Designing an antibody Fv against an actinomycete monooxygenase

The target is an antibiotic biosynthesis monooxygenase from Actinomycetes, or possibly one domain of it. The site is made of two helical stretches and their adjoining loops.

Target sequence: MSVIMIAEVAGADATFIDAMRAAGVAEALATRPGFVSHISGAADSGYRVVEVWESREAHQDWVDKVVLPNMPPGAPAPTTEYIDLLMAVPEG

Starting heavy and light variable domains: VH: QVQLQQSGAELARPGASVKLSCKASGYTFTAHNMQWLKQRPGQGLEWIGAILPSVDITKFTQKFKDKATLTADKSSTTAYMQLSSLASEDSAVYYCARRDLETPSLQYWGQGTTLTVSS VL: QAVVTQESALTTSPGETVTLTCRSSTGASISYYHVNWVQEKPDHLFTGLIGGTSNRAPGVPARFSGSLIGDKAALIITGAQTEDEAIYFCALWYIAIWVFGGGTKLTVL

This is the structural model for those sequences.
């Protein structure tokens, strides 16, 4: 079942996306198995990410194999929530 | 089987420019940074800079930011490094290399291009 | 602007365990970097061995391992072989910026 993934990197700001792009992580996402869509931005509390994935397992594999190995050591783990996808517009 | 095939040896005069190439295959070219490095005889490696081909984002060591220009051609999956205002200290072997995002290691290297600057 | 320090040369024998070390002089702990190890064999043959401080690249023999020991990063070769005679570079990676050490020449006699 497809999921909505909601995450936050606490305390991070707009420079977070620059760092992920410089490492090549942002561009690798577009071709990751099970990836559907990504939107993100800087909130007062941190950098907020909303993605759609074909399964939570596909997103977890992406985080474990690419996101975490490319973050600075000791960076806080993102908080993560999954919600079942019930509706998307445009419909897929 | 990631492969990085570099252009052949170059001989140049002081003050000239040269453009080195690195043809990539076996992976999604636009999704990975291409690294460029310099090795002089008896010296260690120096990181020159990197390019992310999808968006042409570049980074350089300060020493090389006015010496090197990095570009990429997505249709031919080829990265380029132009070295300008050549001097004797630019004589070296130049490598392209690609970092693997999952290990994450600097796993894949080109065979090197020898540049000789002589008068 | 970081300086990465490695032993200039080490000698070992086949079957011995040898440890190569890598230290940063930047004031930041070595643990603030992803440490990489790269092997250069004769005729400019470069291979990445270790990334992420301890992760062995695919196809790299199991005798190679990476770790932190105190304030240093280490490449450990358990049961060195004659084909391990090479130059080994330490490289620090932090968010797409690399700093390389001068390399350690390993002789296996």
């Amino acid at each position: 079942m497809s999921v909505i993934m909601i995450a936050e990197v606490a305390g991070a700001d707009a420079t977070f996306i620059d760092a992920m792009r410089a490492a090549g992580v942002a561009e690798a996402l577009a071709t990751r198995p099970g990836f559907v869509s990504h939107i993100s931005g800087a909130a007062d509390s941190g950098y907020r990410v909303v993605e759609v994935w074909e399964s939570r397992e596909a997103h977890q594999d992406w985080v474990d194999k690419v996101v975490l190995p490319n973050m600075p050591p000791g960076a806080p783990a993102p908080t993560t929530e999954y919600i079942d996808l019930l509706m998307a517009v445009p419909e897929g | 089987q990631v492969q990085l095939q570099q252009s052949g040896a170059e001989l140049a005069r002081p003050g000239a420019s040269v453009k080195l190439s690195c043809k990539a295959s076996g992976y999604t070219f636009t999704a990975h940074n291409m690294q460029w490095l310099k090795q002089r005889p008896g010296q260690g490696l120096e990181w020159i800079g990197a390019i992310l081909p999808s968006v042409d984002i570049t980074k350089f060591t300060q020493k090389f930011k006015d010496k090197a220009t990095l570009t990429a051609d997505k249709s031919s999956t080829t990265a380029y490094m132009q070295l300008s205002s050549l001097a004797s200290e630019d004589s070296a072997v130049y490598y392209c290399a690609r970092r693997d995002l999952e290990t994450p290691s600097l796993q894949y290297w080109g065979q090197g291009t020898t540049l000789t600057v002589s008068s | 602007q970081a300086v990465v320090t490695q032993e200039s040369a080490l000698t070992t024998s086949p079957g011995e365990t040898v440890t190569l070390t890598c230290r940063s002089s930047t004031g930041a702990s070595i643990s603030y970097y992803h440490v990489n190890w790269v092997q250069e064999k004769p005729d400019h043959l470069f291979t990445g061995l270790i990334g992420g401080t301890s992760n062995r690249a695919p196809g790299v023999p199991a005798r190679f391992s990476g770790s932190l020991i105190g304030d240093k990063a280490a490449l450990i070769i358990t049961g060195a072989q004659t084909e391990d005679e090479a130059i080994y570079f330490c490289a620090l990676w932090y968010i797409a910026i690399w700093v390389f050490g001068g390399g350690t020449k390993l002789t296996v006699l």

Numbering runs sequentially along each chain and follows no antibody scheme. Every structure and effect here is computed, with nothing measured. Each variant is made from the best design so far, the incumbent, and compared with it.

Do heavy-chain L52Q and light-chain W93N together leave binding affinity intact? No, predicted affinity actually increases, and this variant becomes the incumbent. In CDR-H2, Leu52 lies against the target's Arg21, Gly24 and Glu27, whereas Gln52 keeps only Glu27. In CDR-L3, Trp93 covers target Ala23 and Asn70, while Asn93 has no lasting partner. Heavy-chain Thr28 gains contact with target Thr31, but heavy-chain Ser54 loses its hydrogen bond to Glu27. These contacts do not explain the gain, and neither change can be credited alone.

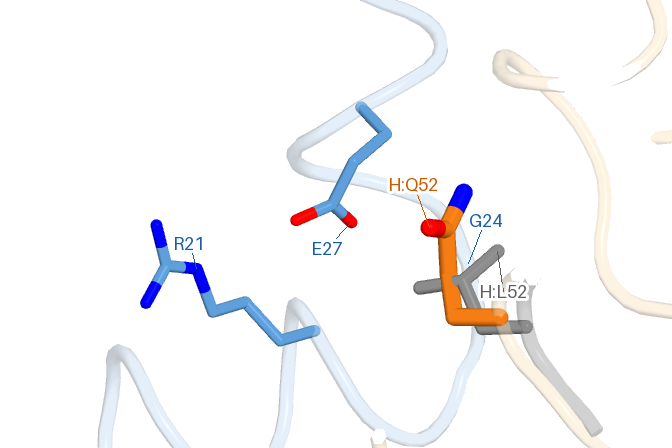
Heavy-chain L52Q beside target Arg21, Gly24 and Glu27, with the old side chain gray, the new one orange and target residues blue. Throughout, dashed lines are the polar contacts of just the one model drawn; some don't hold up in repeat predictions, and the text doesn't count them.

Is heavy-chain A31I likely to be harmful to binding? No, it is predicted to help, and it is carried forward. Ala31 in CDR-H1 only grazes the target helix, while the longer isoleucine rests on target Ala28, plausibly filling a gap with nonpolar surface. Nearby, heavy-chain Gln52 reaches target Gly24 and Ser54 regains its bond to Glu27.

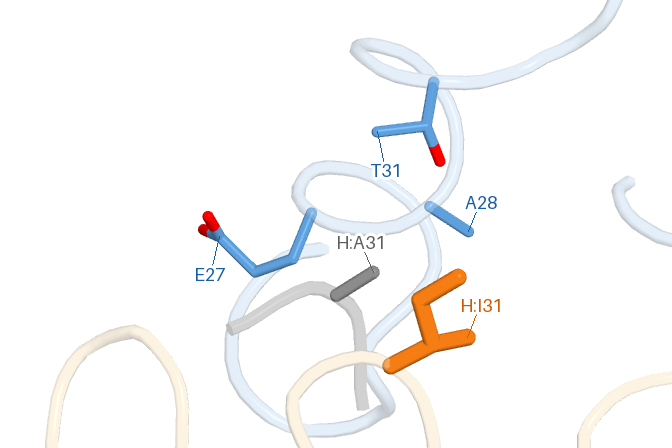
Heavy-chain A31I with target Glu27, Ala28 and Thr31.

Is the heavy-chain V55E variant worth synthesizing for tighter binding? Yes, it is predicted to bind better and becomes the incumbent. Val55 in CDR-H2 hardly reaches target Arg21. Glutamate lies along that arginine and forms a salt bridge with it, so added reach and complementary charge probably account for the gain.

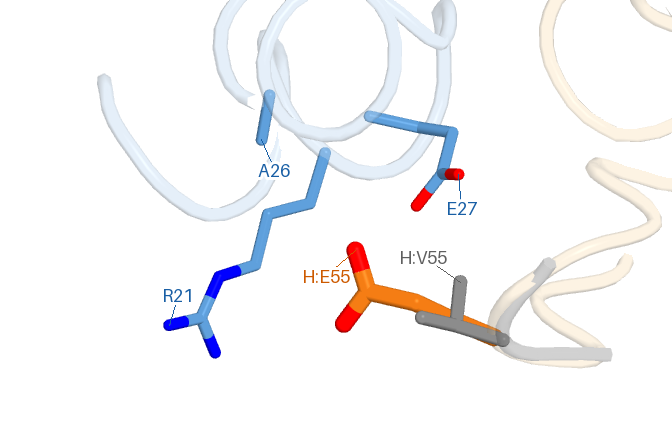
Heavy-chain V55E with target Arg21, Ala26 and Glu27.

What does heavy-chain I57G do to complex formation? It is predicted to disfavour it strongly, and the incumbent stays. Ile57 in CDR-H2 sits against target Arg21 and Ala22, while glycine keeps neither contact. The likely cost is the lost nonpolar cover over this turn of the helix, perhaps with a looser loop as well.

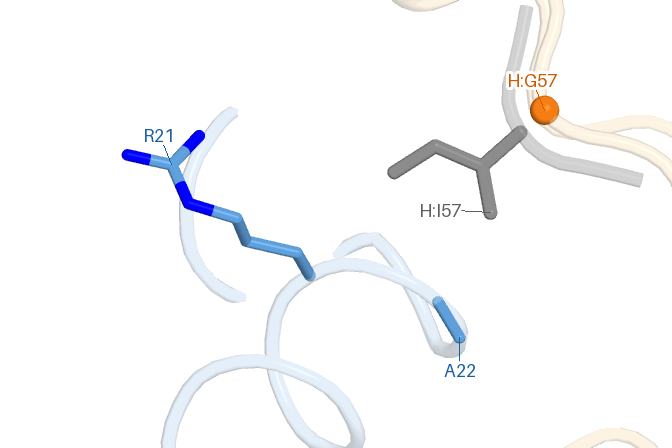
Heavy-chain I57G with target Arg21 and Ala22.

Does affinity survive heavy-chain S54L combined with light-chain Y94S? No, predicted affinity drops sharply, and both changes are discarded. In the incumbent, Ser54 in CDR-H2 hydrogen-bonds to target Glu27, and Tyr94 in CDR-L3 leans on target Pro72. The variant cannot be placed reliably on the target, so its contacts are unknown. Leucine may crowd the glutamate, or the missing aromatic ring may matter; the pair does not separate these possibilities.

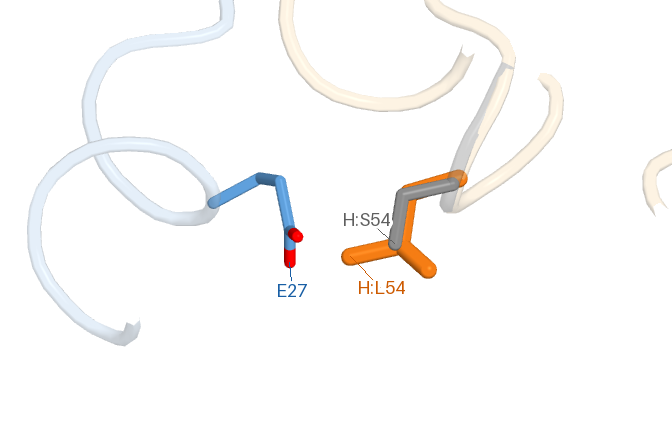
Heavy-chain S54L with target Glu27.

Is light-chain I95V likely to hurt binding? No, it is predicted to be neutral, and the incumbent is retained. Ile95 in CDR-L3 touches target Ala19 and Pro72. Valine, one carbon shorter, keeps only Ala19, which suggests that this residue's contact with the proline contributes little.

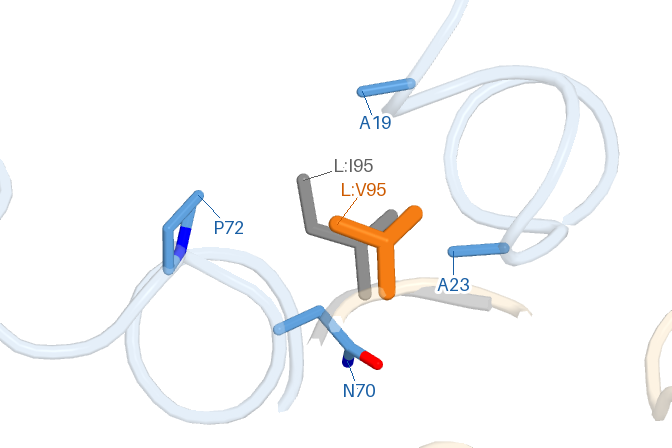
Light-chain I95V with target Ala19, Ala23, Asn70 and Pro72.

Would light-chain Y33E be worth making for tighter binding? No, it is predicted to bind far worse and is set aside. Tyr33 in CDR-L1 only brushes target Pro73, and the glutamate variant has no dependable pose. So faint a contact does not explain the loss. The ring may support the antibody's own loops, or a charge may be unwelcome beside this proline-rich stretch.

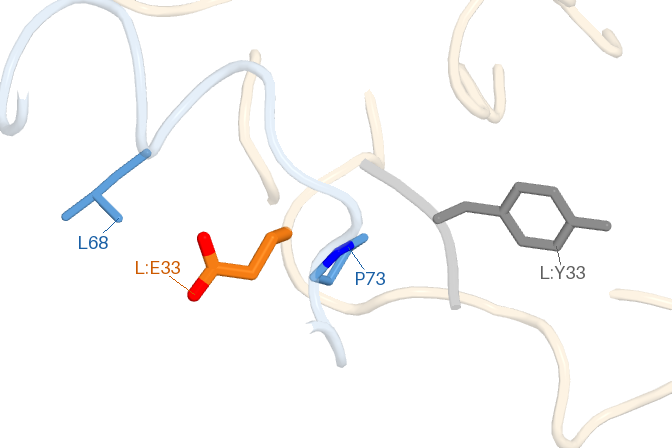
Light-chain Y33E, laid onto the incumbent's pose, with target Leu68 and Pro73.

How does heavy-chain N33Y affect complex formation? The complex is predicted to be much less favourable, so Asn33 stays. This CDR-H1 asparagine hydrogen-bonds to the backbone of target Ala22 and touches Ala23. Tyrosine also makes both contacts and adds packing against Ala22. Around it, however, heavy-chain Gln52 loses target Gly24, Thr30 loses Glu27 and Ser54 loses its bond to Glu27, while other contacts appear. The bulky ring may be forcing its neighbours into a poorer fit.

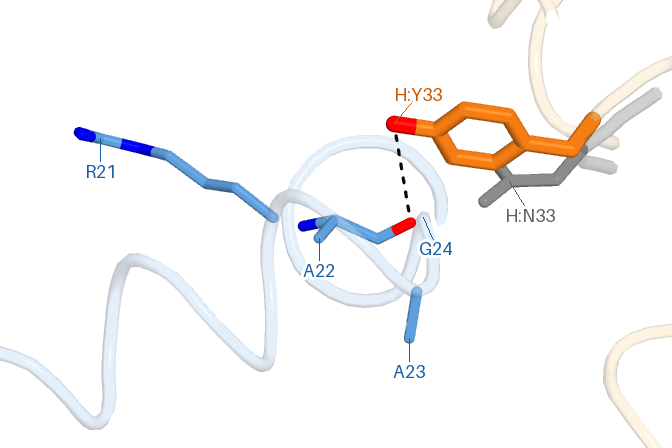
Heavy-chain N33Y with target Arg21, Ala22, Ala23 and Gly24.

Does heavy-chain E102D preserve affinity? No, predicted affinity falls, and the change is dropped. Glu102 in CDR-H3 forms a salt bridge with target Arg32 and lies against Lys65 and Val66. Aspartate loses the bridge and merely skims Lys65 and Pro69. It has the same charge but one methylene fewer, so reach appears to matter.

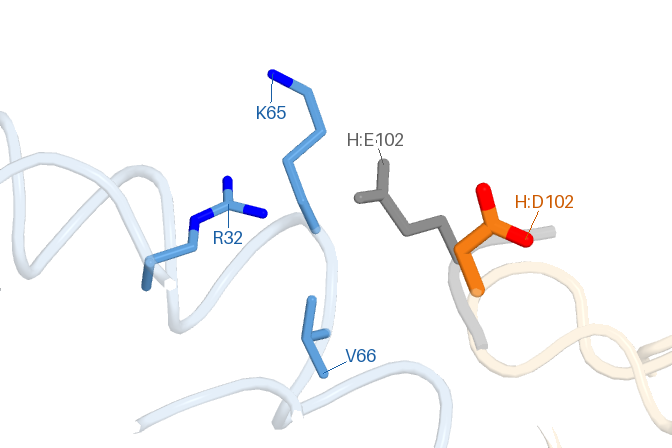
Heavy-chain E102D with target Arg32, Lys65 and Val66.

Is heavy-chain E55I likely to harm binding? Yes, it is predicted to be harmful, and the incumbent stands. Isoleucine still lies against target Arg21 but cannot form the salt bridge. Since glutamate outperforms both valine and isoleucine here, the charge pairing seems to add something that nonpolar contact cannot.

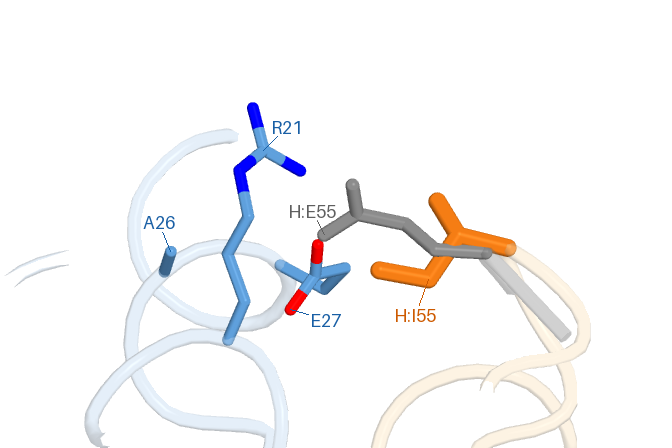
Heavy-chain E55I with target Arg21, Ala26 and Glu27.

Is heavy-chain Q52S worth synthesizing for a tighter complex? No, predicted binding is far weaker, so Gln52 is kept. Glutamine now rests on target Ala22 and Gly24, which serine scarcely reaches, and heavy-chain Ser54 loses its bond to Glu27. Because target Gly24 has no side chain, the binder probably needs a longer one to meet the helix there.

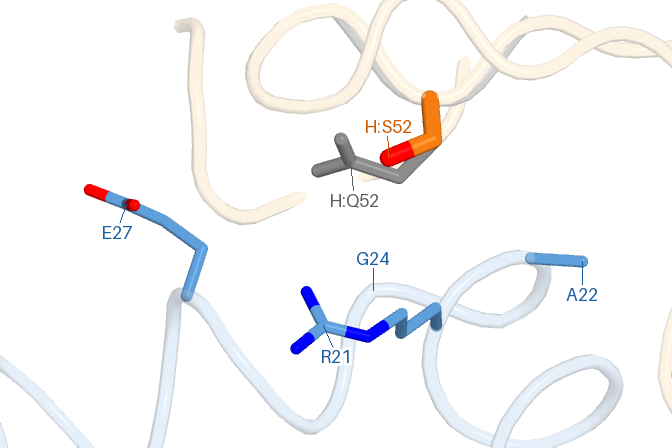
Heavy-chain Q52S with target Arg21, Ala22, Gly24 and Glu27.

What is the effect of heavy-chain S54G on complex formation? It is predicted to favour the complex, and this variant becomes the incumbent. Glycine gives up serine's hydrogen bond and nearly all contact with target Glu27. Heavy-chain Ile31 and Glu55 now meet Glu27, although Glu55 brings a like charge close to it. Extra room or backbone freedom may let the loops settle better. The serine bond seems dispensable, so its loss is unlikely to explain the N33Y and Q52S results on its own.

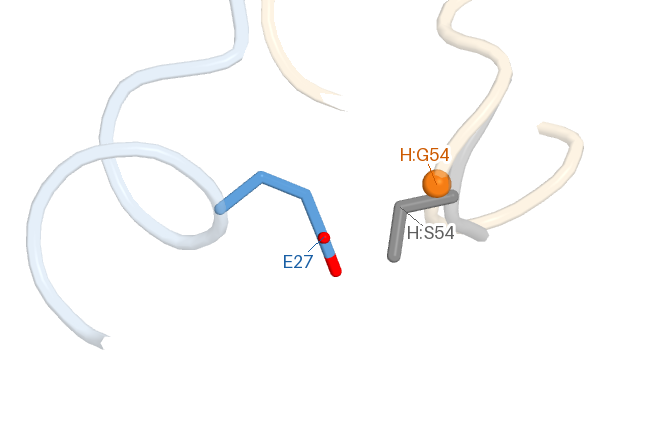
Heavy-chain S54G with target Glu27.

Do heavy-chain L101I and light-chain N93R together leave affinity intact? No, predicted affinity drops, and neither is kept. Leu101 in CDR-H3 nestles among target Gly24, Val25, Val66 and Asn70, with a backbone hydrogen bond to Asn70. Isoleucine retains all but Val25. Arg93 adds a hydrogen bond to the backbone of target Pro69, where Asn93 has no partner, but heavy-chain Ile31, Glu55 and Glu102 each lose some packing. Either isoleucine's different branching or arginine's bulk and charge could be responsible.

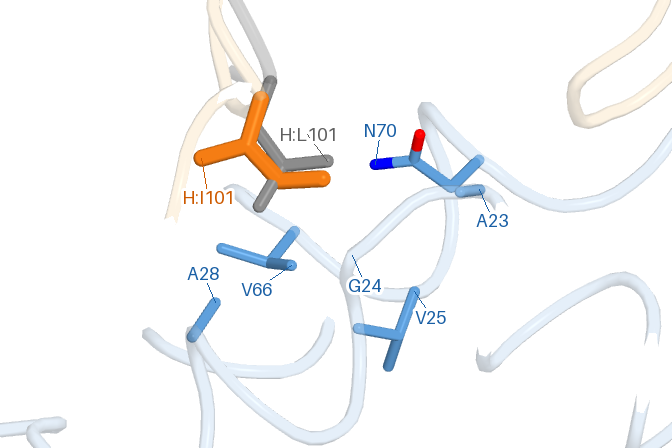
Heavy-chain L101I with target Gly24, Val25, Val66 and Asn70.

Is light-chain I95G likely to be harmful to binding? No, it is predicted to make little difference, and the incumbent remains. Glycine loses the contacts with both target Ala19 and Pro72. Taken with the valine result, this suggests that the side chain touches the target without contributing much.

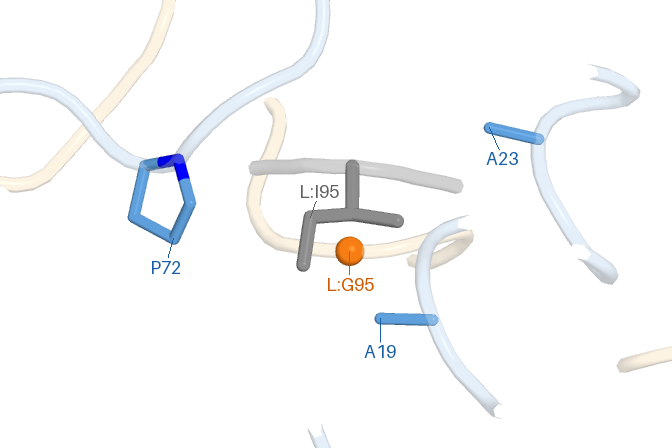
Light-chain I95G with target Ala19, Ala23 and Pro72.

Is heavy-chain P104Q worth making for tighter binding? No, it is predicted to bind worse and is not adopted. Both proline and glutamine at this CDR-H3 position touch target Pro69. The losses appear in the light chain, where His34 gives up its hydrogen bonds to the backbone of target Pro69 and Met71, and Tyr94 leaves Pro72. Proline's rigidity may hold CDR-H3 in a shape that lets the light chain reach the target.

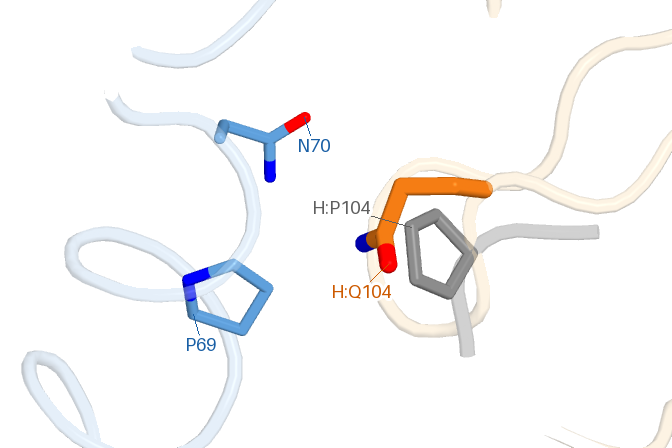
Heavy-chain P104Q with target Pro69 and Asn70.

The best design overall carries heavy-chain A31I, L52Q, S54G and V55E, plus light-chain W93N. It is predicted to bind far better than the start, with a confidently modelled interface.

Final sequences: VH: QVQLQQSGAELARPGASVKLSCKASGYTFTIHNMQWLKQRPGQGLEWIGAIQPGEDITKFTQKFKDKATLTADKSSTTAYMQLSSLASEDSAVYYCARRDLETPSLQYWGQGTTLTVSS VL: QAVVTQESALTTSPGETVTLTCRSSTGASISYYHVNWVQEKPDHLFTGLIGGTSNRAPGVPARFSGSLIGDKAALIITGAQTEDEAIYFCALNYIAIWVFGGGTKLTVL

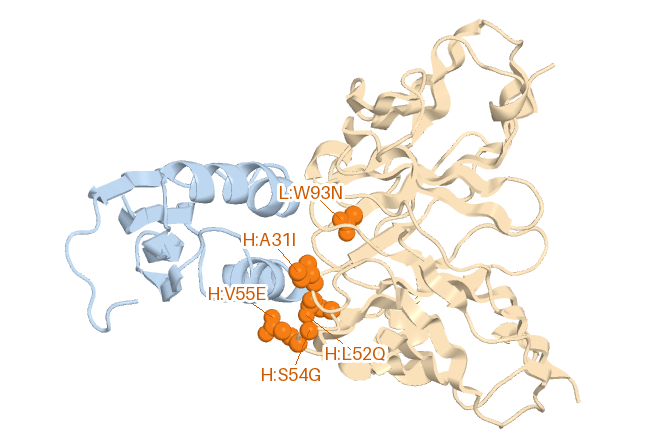
The final complex, with the target pale blue, the binder pale orange and side chains that differ from the start as orange spheres.

Along the target helix bearing Arg21 to Ala28, the predictions favour close-fitting heavy-chain residues: nonpolar bulk at 31 and 57, a compact hydrogen-bonding asparagine at 33, glutamine's reach at 52 and glycine at 54. They favour glutamates at heavy-chain 55 and 102, pairing with target Arg21 and Arg32. Around target Val66 to Pro73, the best model uses heavy-chain Arg99, Leu101 and Pro104 with light-chain His34 and Tyr94, though of these only Pro104 is tested alone. Light-chain 95 tolerates smaller residues.

The predictions argue against shortening heavy-chain 52, 57 or 102, removing the charge at 55, putting a large ring at 33 or trading Pro104 for glutamine, and against replacing light-chain Tyr33 with an acid.